The problem at this site is one of mixed chemistry. The target is a RelE/ParE family toxin from Chitinophagaceae, the toxin half of a bacterial toxin-antitoxin pair. It offers a greasy helical surface bordered by charge: lysines in one area, glutamates in others. A binder has to cover the greasy part while placing opposite charges against the rest. The binder here is an antibody Fv, with heavy-chain residues marked H: and light-chain residues marked L:; numbering runs sequentially along each chain.

Structures and outcomes alike are computed estimates of interface quality, with no experiment behind them, so whether any of these designs really binds is unknown.

Target sequence: MALEVILKKRFLNKLTKTLAYLEKEWTHEVAVGFLQKIERRLDQLSKQPYLGAPSSKVKNIRAILITKHNKMYYKVMGKYIFILNMYDTRINPSKNPY

Starting design: VH: QVQLQESGAEVMKPGASVKISCKATGYDITAGIIEWVKQRPGHGLEWIGEIDPDDGDIYYNEKFKGKATFTADTSSNTAYMQLSSLTSEDSAVYYCARWTLRGAYWGQGTTLTVSS VL: DIELTQSPATLSVTPGDSVSLSCRASQSISINLHWYQQKSHESPRLLIKYAFQLISGIPSRFSGSGSGTDFTLSINSVETEDFGMYFCQQRFSLPYTFGGGTKLEIK

In silico complex, binder last:
Amino acid sequence: MALEVILKKRFLNKLTKTLAYLEKEWTHEVAVGFLQKIERRLDQLSKQPYLGAPSSKVKNIRAILITKHNKMYYKVMGKYIFILNMYDTRINPSKNPY
Amino acid sequence: QVQLQESGAEVMKPGASVKISCKATGYDITAGIIEWVKQRPGHGLEWIGEIDPDDGDIYYNEKFKGKATFTADTSSNTAYMQLSSLTSEDSAVYYCARWTLRGAYWGQGTTLTVSS
Amino acid sequence: DIELTQSPATLSVTPGDSVSLSCRASQSISINLHWYQQKSHESPRLLIKYAFQLISGIPSRFSGSGSGTDFTLSINSVETEDFGMYFCQQRFSLPYTFGGGTKLEIK
């Protein structure tokens, strides 16, 4: 059975900023494509919750790539998957809390 | 299936307080944010604010600070909005809602009538 | 607060007509604009998220477009079940806000 996907506020805020950035600095089509990639990853995780790699920093948190430049961080809790945040893969690892 | 069930219609006198309930079924209320929306005839929809029942984080639209108070009871899977110091301007239909990236769920609405 | 201005206020059409409803934001909201339908005595129903993404179960005759400040909801070949109120909502910044609505009615 597919798990219920829950989007935490920090993820939604980061998504809003990322979409605004992509629309402004690239194209509308790039922003649309990014949102579609997120939708596919959420559907994938709902069916295969353990696809993401475990975080080395925080117990019970996993990461999965959205693009080569963005990771989505989540945890599995019962019948839910909580999407916690999103980070650029190129940031300094010491500044990534996950 | 996910549903939000609100309490029934209320008729209140000016100056009173009322507490509207929003019971979630089909999911644990701590799994998402509950939003509250006001609709008066001819005035469209006004977003009142939101509560995250998981950690109790709340945001009130400035227009409704001091008017609306949000709470949640995770043991009964129910969110509440209290409206205080009622006036005729508070007569409206009030909705609770849950917005997700994949869709939105709305309560059936609670009609509040404030009259003397 | 981000103000959303919908036009026209009322749109009278015959079933089978194609129509466009406008929503304009007081500042850029990127694609963070969402469309709702509300029929008489019913709760709002989300039709389109992020300006263009159709919600599962919504007929394909509905489509959305736009970004920044100017957004459009289009209905290709209106059906009798489509009459009612249409609202846009921005979720770009708090407080979230709705437009004043467009009433789609039978001519």

In the starting model, H:Glu50 pairs with target Lys9, H:Asp52 and H:Asp54 with Lys8, and H:Arg98 with Glu4. The light chain lies along the helical surface, where L:Phe92 packs against Thr16 and Ala20, and L:Tyr50 against Leu19 and Leu35. Each variant below changes the working design, which is the best one so far.

## Variant 1: L:Phe52 to Gln

With L:Phe52 to Gln, the hold of the binder on the target is predicted to tighten, and the substitution is carried forward. This CDR-L2 residue starts as an aromatic ring packed on target Val32. Gln keeps that packing and adds a hydrogen bond to His28, while nearby L:Ser67 also comes to rest against His28. A side chain that is part greasy, part polar probably suits this mixed spot better than a purely greasy ring.

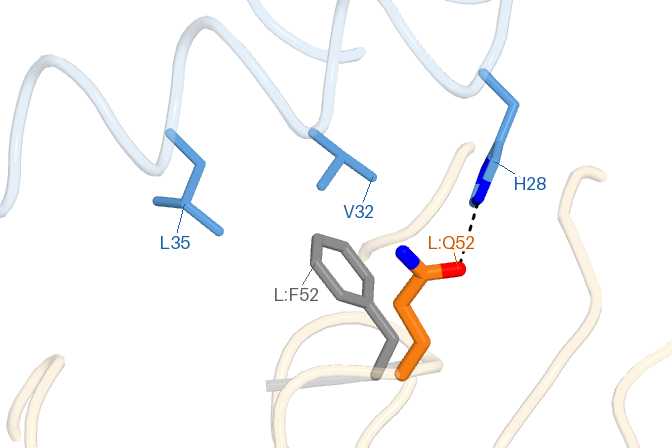
L:Phe52 to Gln near target His28, Val32 and Leu35, with the old side chain in gray, the new one in orange and the target's residues in blue. Dashes in these pictures mark polar contacts in a single prediction; a bond that most other predictions lack is treated as absent in the text.

## Variant 2: L:Ser30 to Val

Scoring L:Ser30 to Val suggests poorer binding to the target, so the working design stays as it was. L:Ser30, in CDR-L1, is small and packs on target Ala20. The model cannot place Val30 with confidence, so there are no new contacts to read. One plausible reason is that Val is bulkier and gives up the polar hydroxyl, at a position close to Glu23 as well as Ala20.

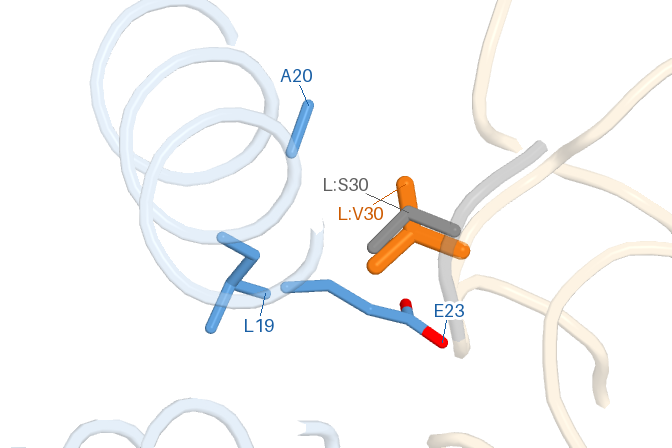
L:Ser30 to Val, with target Leu19, Ala20 and Glu23.

## Variant 3: H:Asp54 to Gln

A quick pass on H:Asp54 to Gln predicts a large loss of binding, and the substitution is dropped. H:Asp54 sits in CDR-H2 and forms a salt bridge with target Lys8. Gln is polar but uncharged, so it cannot replace that ion pair, and its own position is not confidently modelled. The missing negative charge is the likely cause.

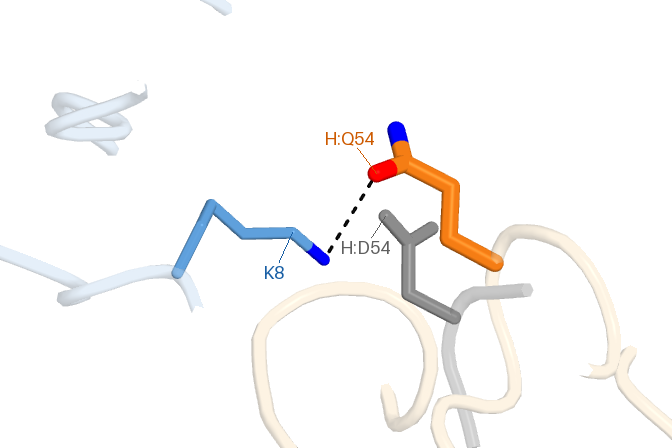
H:Asp54 to Gln, facing target Lys8.

## Variant 4: H:Arg102 to Asn

In the event of H:Arg102 to Asn, affinity for the target will probably decrease, and by a large margin; the working design is kept. H:Arg102, in CDR-H3, only grazes target Leu42 and Asp43 at this stage. Asn is shorter and uncharged, and its placement is uncertain. Losing a positive charge near Asp43 may contribute, but such slight contact does not explain so large a drop.

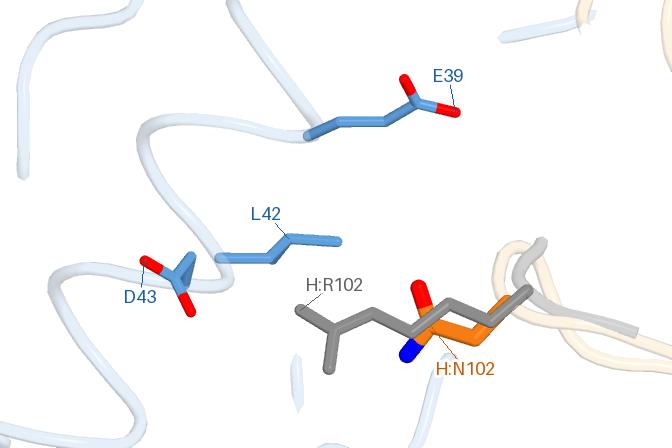
H:Arg102 to Asn, with target Glu39, Leu42 and Asp43.

## Variant 5: H:Tyr27 to Leu

As a variant of the working design, H:Tyr27 to Leu is a weaker predicted binder of the target, and it is not adopted. H:Tyr27 lies in CDR-H1 at the edge of the interface, lightly touching target Glu4 and Tyr80. Leu has neither the aromatic ring nor the hydroxyl, and the model gives it no reliable position. Loss of those features beside a tyrosine and a glutamate may be the reason, though the original contact is thin.

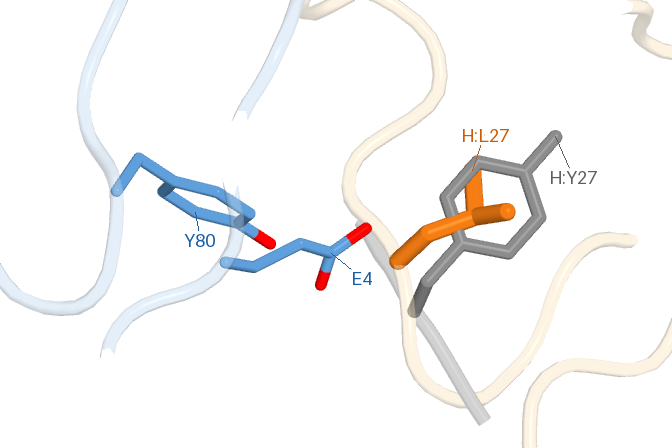
H:Tyr27 to Leu, near target Glu4 and Tyr80.

## Variant 6: H:Asp57 to Val

One would expect the H:Asp57 to Val variant, compared with the working design, to bind the target more weakly, so it goes no further. H:Asp57, in CDR-H2, makes only passing contact with target Lys9, and Val57 makes no lasting contact at all. The likely cost is a negative charge removed from the neighborhood of a lysine, which can matter even without a formed salt bridge.

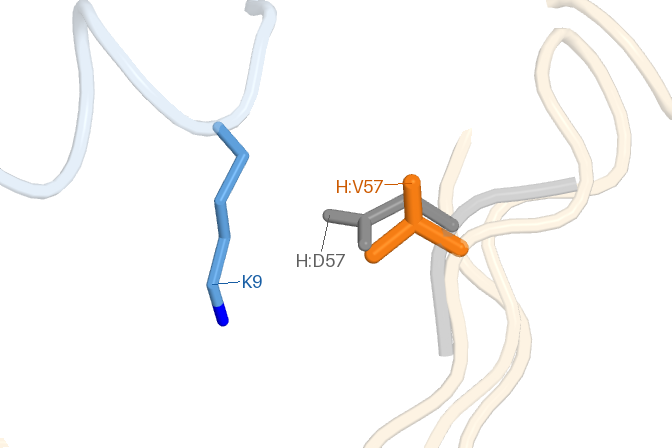
H:Asp57 to Val, with target Lys9.

## Variant 7: L:Leu94 to Asp

With L:Leu94 to Asp, the hold of the binder on the target is predicted to tighten greatly, and the substitution joins the working design. L:Leu94, in CDR-L3, has no stable contact with the target. Asp94 forms a salt bridge with Lys9. Around it, H:Glu50 and H:Tyr59 now pack on Lys9, and H:Asp55 pairs with Lys8. The simplest reading is that an idle greasy side chain has given way to a charge that complements the lysine.

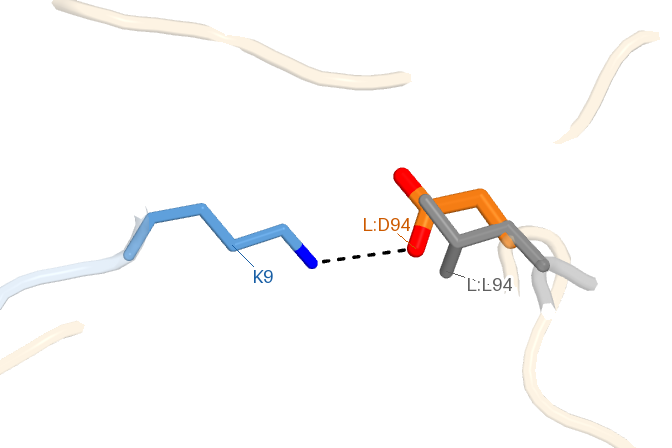
L:Leu94 to Asp, with target Lys9.

## Variant 8: H:Arg98 to Ala with L:Gln52 to Leu

Scoring H:Arg98 to Ala together with L:Gln52 to Leu suggests much poorer binding to the target, and neither is kept. H:Arg98, in CDR-H3, loses its salt bridge with target Glu4, and Ala98 puts nothing in its place. L:Leu52 still packs on Val32, as Gln52 does. Elsewhere, H:Asp55 loses Lys8 and L:Gln53 loses a hydrogen bond to Glu39. The broken Glu4 pair is a likely contributor, but the two substitutions cannot be separated here.

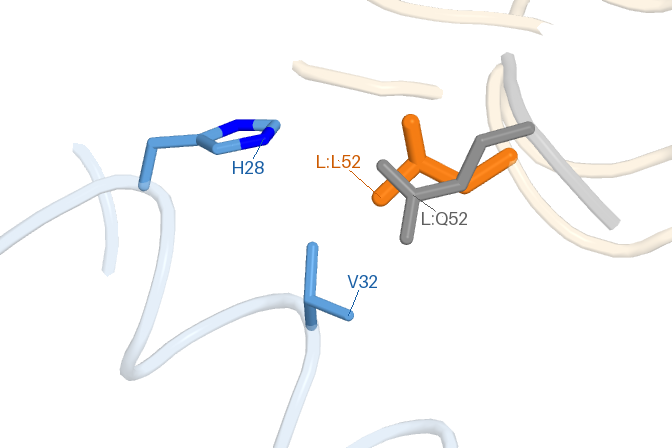
L:Gln52 to Leu, with target His28 and Val32.

## Variant 9: H:Asp55 to Tyr with L:Phe92 to Asn

A quick pass on H:Asp55 to Tyr with L:Phe92 to Asn predicts a large loss of binding, leaving the working design unchanged. In CDR-H2, Tyr55 gives up the salt bridge with target Lys8 and finds no steady partner. In CDR-L3, Asn92 still packs on Thr16 but no longer on Ala20. L:Ser30 also exchanges its hydrogen bond to Glu23 for simple packing, and L:Gln53 loses its bond to Glu39. A lost charge and a lost aromatic ring probably both cost something, in shares that cannot be told apart.

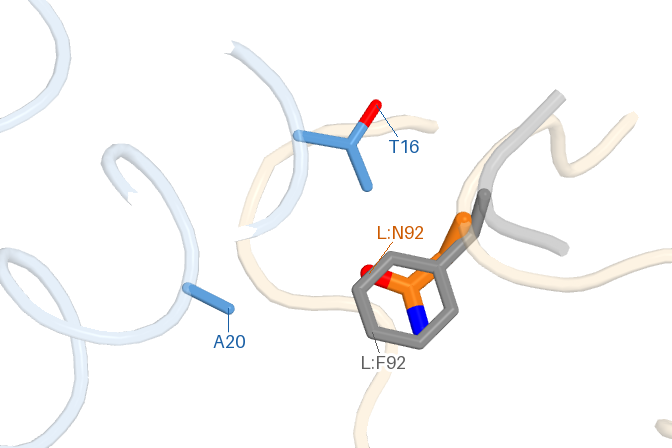
L:Phe92 to Asn, with target Thr16 and Ala20.

## Variant 10: H:Thr30 to Arg

In the event of H:Thr30 to Arg, affinity for the target will probably stay put, and the working design is retained. Thr30, in CDR-H1, barely reaches target Phe82, and Arg30 does no better. H:Asp54 gains some packing on Phe82. The new side chain's charge probably matters little because it finds no partner.

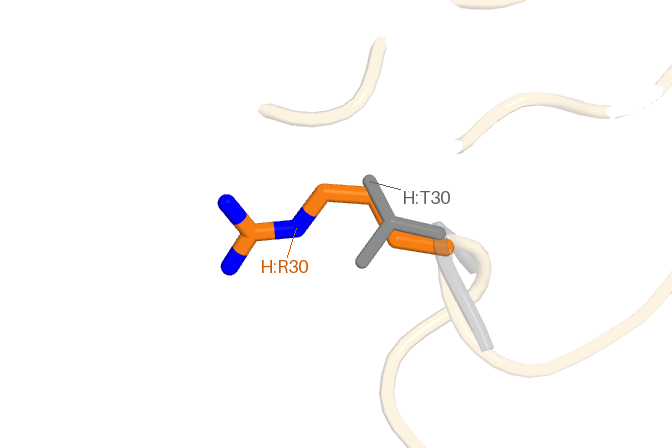
H:Thr30 to Arg, with no target residue close enough to be drawn.

## Variant 11: H:Glu50 to Tyr with H:Arg102 to Glu

As a variant of the working design, H:Glu50 to Tyr with H:Arg102 to Glu is a far weaker predicted binder of the target, and it is set aside. H:Glu50, in CDR-H2, both packs on target Lys9 and forms a salt bridge with it. Tyr50 keeps the packing but not the ion pair, and H:Ile33 and H:Tyr59 lose their contact with Lys9. Residue 102 has no steady contact before or after. The lost salt bridge is the likelier cause, though the reversed charge at 102 may also count.

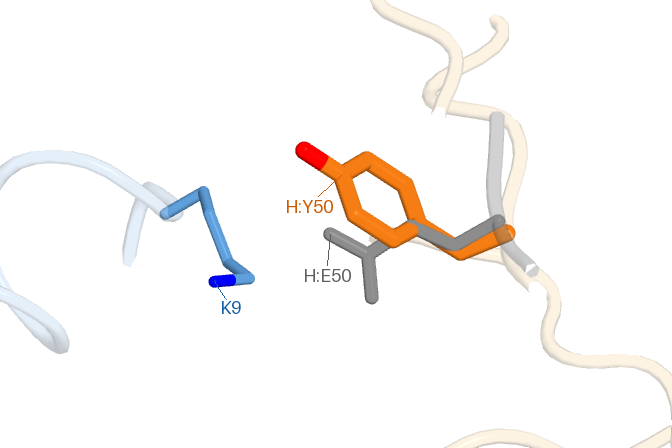
H:Glu50 to Tyr, with target Lys9.

## Variant 12: H:Asp54 to Asn

One would expect the H:Asp54 to Asn variant, compared with the working design, to bind the target more weakly, so Asp54 stays. Asn is nearly the same size as Asp but uncharged. It replaces the salt bridge to target Lys8 with a hydrogen bond and adds packing on Phe82, while H:Ile33 loses Lys9 and L:Gln53 loses Glu39. As with Gln at this position, the missing charge is the probable reason.

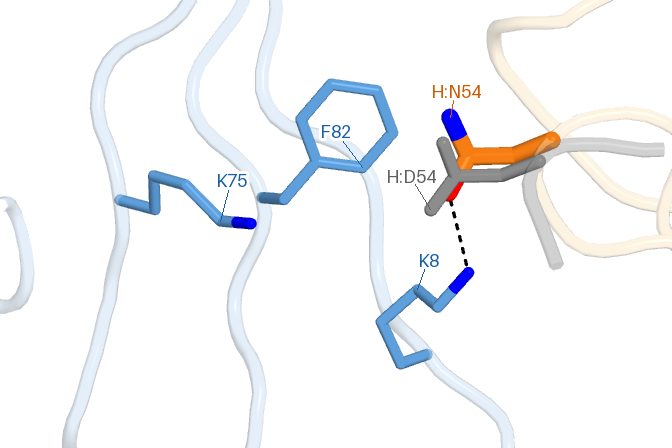
H:Asp54 to Asn, with target Lys8, Lys75 and Phe82.

## Variant 13: H:Glu50 to Val with H:Arg102 to Glu

With H:Glu50 to Val and H:Arg102 to Glu, the hold of the binder on the target is predicted to loosen greatly, and the pair is rejected. Val50 still packs on target Lys9 but cannot form the salt bridge. H:Ile33 loses Lys9 and L:Gln52 loses Val32, while L:Asn32 gains packing on Thr16. The result matches the Tyr50 pair, suggesting that packing alone does not satisfy Lys9, but Glu102 is again present and clouds the comparison.

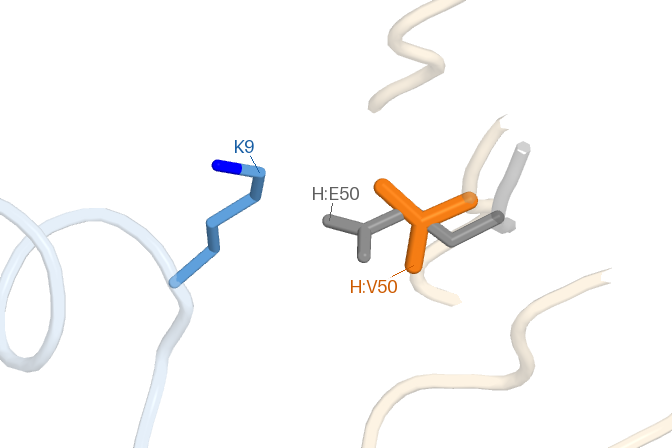
H:Glu50 to Val, with target Lys9.

## Variant 14: H:Ile33 to Ala with H:Trp99 to Arg

Scoring H:Ile33 to Ala with H:Trp99 to Arg suggests better binding to the target, and both substitutions enter the working design. Ala33, in CDR-H1, gives up Ile's packing on target Lys9. Residue 99, in CDR-H3, has no steady contact as Trp or as Arg. H:Leu101 gains Val5, but L:Tyr50 loses Leu19, L:Gln52 loses Val32 and L:Gln53 loses Leu35. More packing is lost than gained, so the contacts do not explain the gain, nor which substitution drives it.

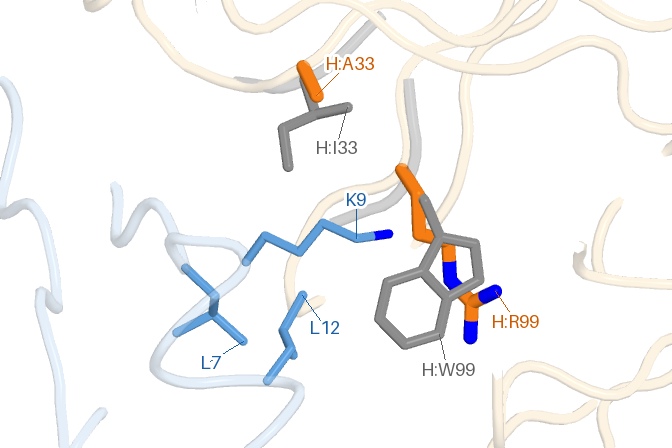
H:Ile33 to Ala and H:Trp99 to Arg, with target Leu7, Lys9 and Leu12.

## Variant 15: H:Arg102 to Ser

A quick pass on H:Arg102 to Ser predicts no real change in binding, and Arg102 remains. In the present model H:Arg102 forms a salt bridge with target Asp43, which Ser102 cannot make. That pair is probably worth little here, perhaps because the long, flexible Arg gains little from being held in place. The sharp predicted drop with Asn102, seen in an earlier working design, remains unexplained.

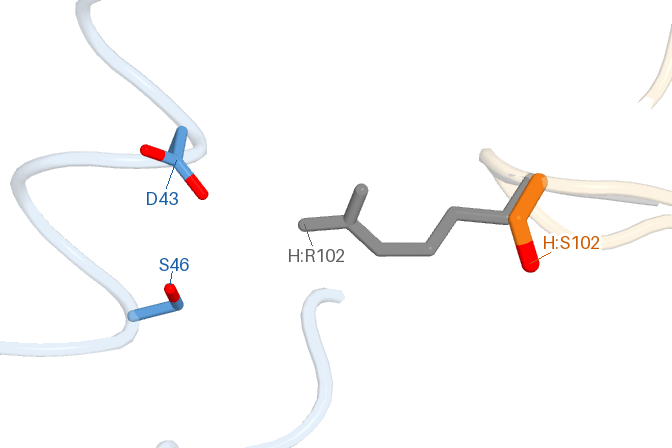
H:Arg102 to Ser, with target Asp43 and Ser46.

## Variant 16: H:Arg98 to Tyr

In the event of H:Arg98 to Tyr, affinity for the target will probably decrease sharply, so Arg98 stays. Tyr98 loses the salt bridge with target Glu4 and only brushes Ile6. H:Asp28 also stops packing on Tyr80. Light-chain packing returns, from L:Tyr50 to Leu19, L:Gln52 to Val32 and L:Gln53 to Leu35, yet does not rescue the prediction. The uncharged ring probably cannot make up for losing Arg's positive charge beside Glu4.

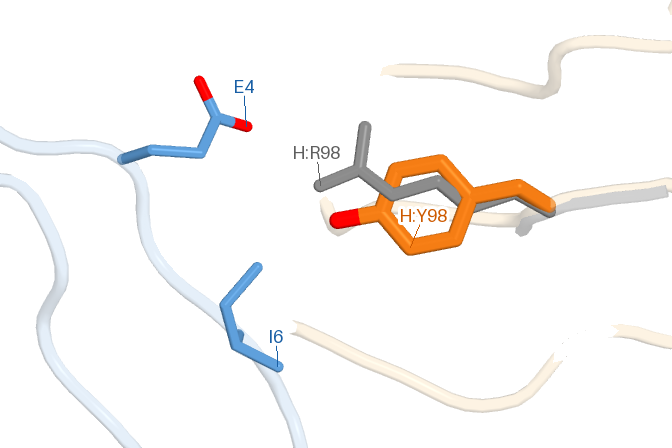
H:Arg98 to Tyr, with target Glu4 and Ile6.

## The design that stands

The best design overall is the one reached with H:Ile33 to Ala and H:Trp99 to Arg, which also carries L:Phe52 to Gln and L:Leu94 to Asp. It is predicted to bind far better than the starting design.

Final design: VH: QVQLQESGAEVMKPGASVKISCKATGYDITAGAIEWVKQRPGHGLEWIGEIDPDDGDIYYNEKFKGKATFTADTSSNTAYMQLSSLTSEDSAVYYCARRTLRGAYWGQGTTLTVSS VL: DIELTQSPATLSVTPGDSVSLSCRASQSISINLHWYQQKSHESPRLLIKYAQQLISGIPSRFSGSGSGTDFTLSINSVETEDFGMYFCQQRFSDPYTFGGGTKLEIK

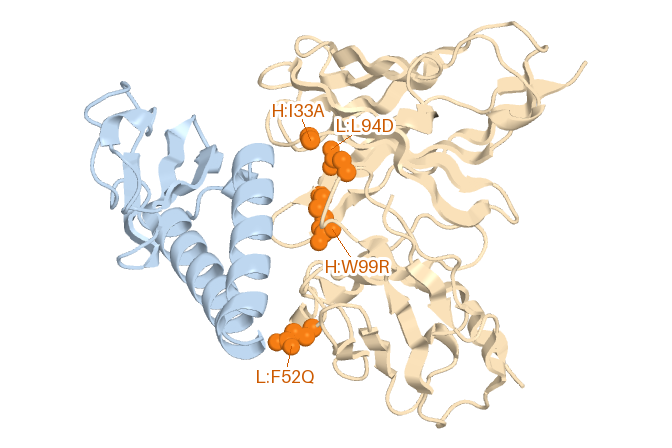
The whole final complex, with the target in pale blue, the binder in pale orange and the side chains that differ from the start as orange spheres.

## What this target wants from a binder

The predictions favor acidic side chains facing target Lys8 and Lys9. H:Asp54 has the clearest support, since both Gln and Asn weaken the predicted binding. L:Asp94 brings a large gain on its own. H:Glu50 and H:Asp55 look important too, but they were changed only alongside other residues. H:Asp57 also seems worth keeping acidic.

Target Glu4 calls for a positive charge, and H:Arg98 supplies it: Tyr alone is predicted to be much worse, and Ala was poor in a pair. H:Arg102 is less clear, because Ser is tolerated while Asn is not.

Along the helical surface, the predictions favor a small polar residue at L:30 over Val, and Gln over Phe at L:52. An aromatic ring at L:92 fits against Thr16 and Ala20, though its value was never isolated. H:Tyr27 is better left aromatic than changed to Leu.

Avoid trading charge for grease or neutral polarity opposite the lysines or Glu4. Expect little from Arg at H:30, where it finds no partner. Treat Ala33 and Arg99 on the heavy chain as a useful pair whose individual effects remain unknown.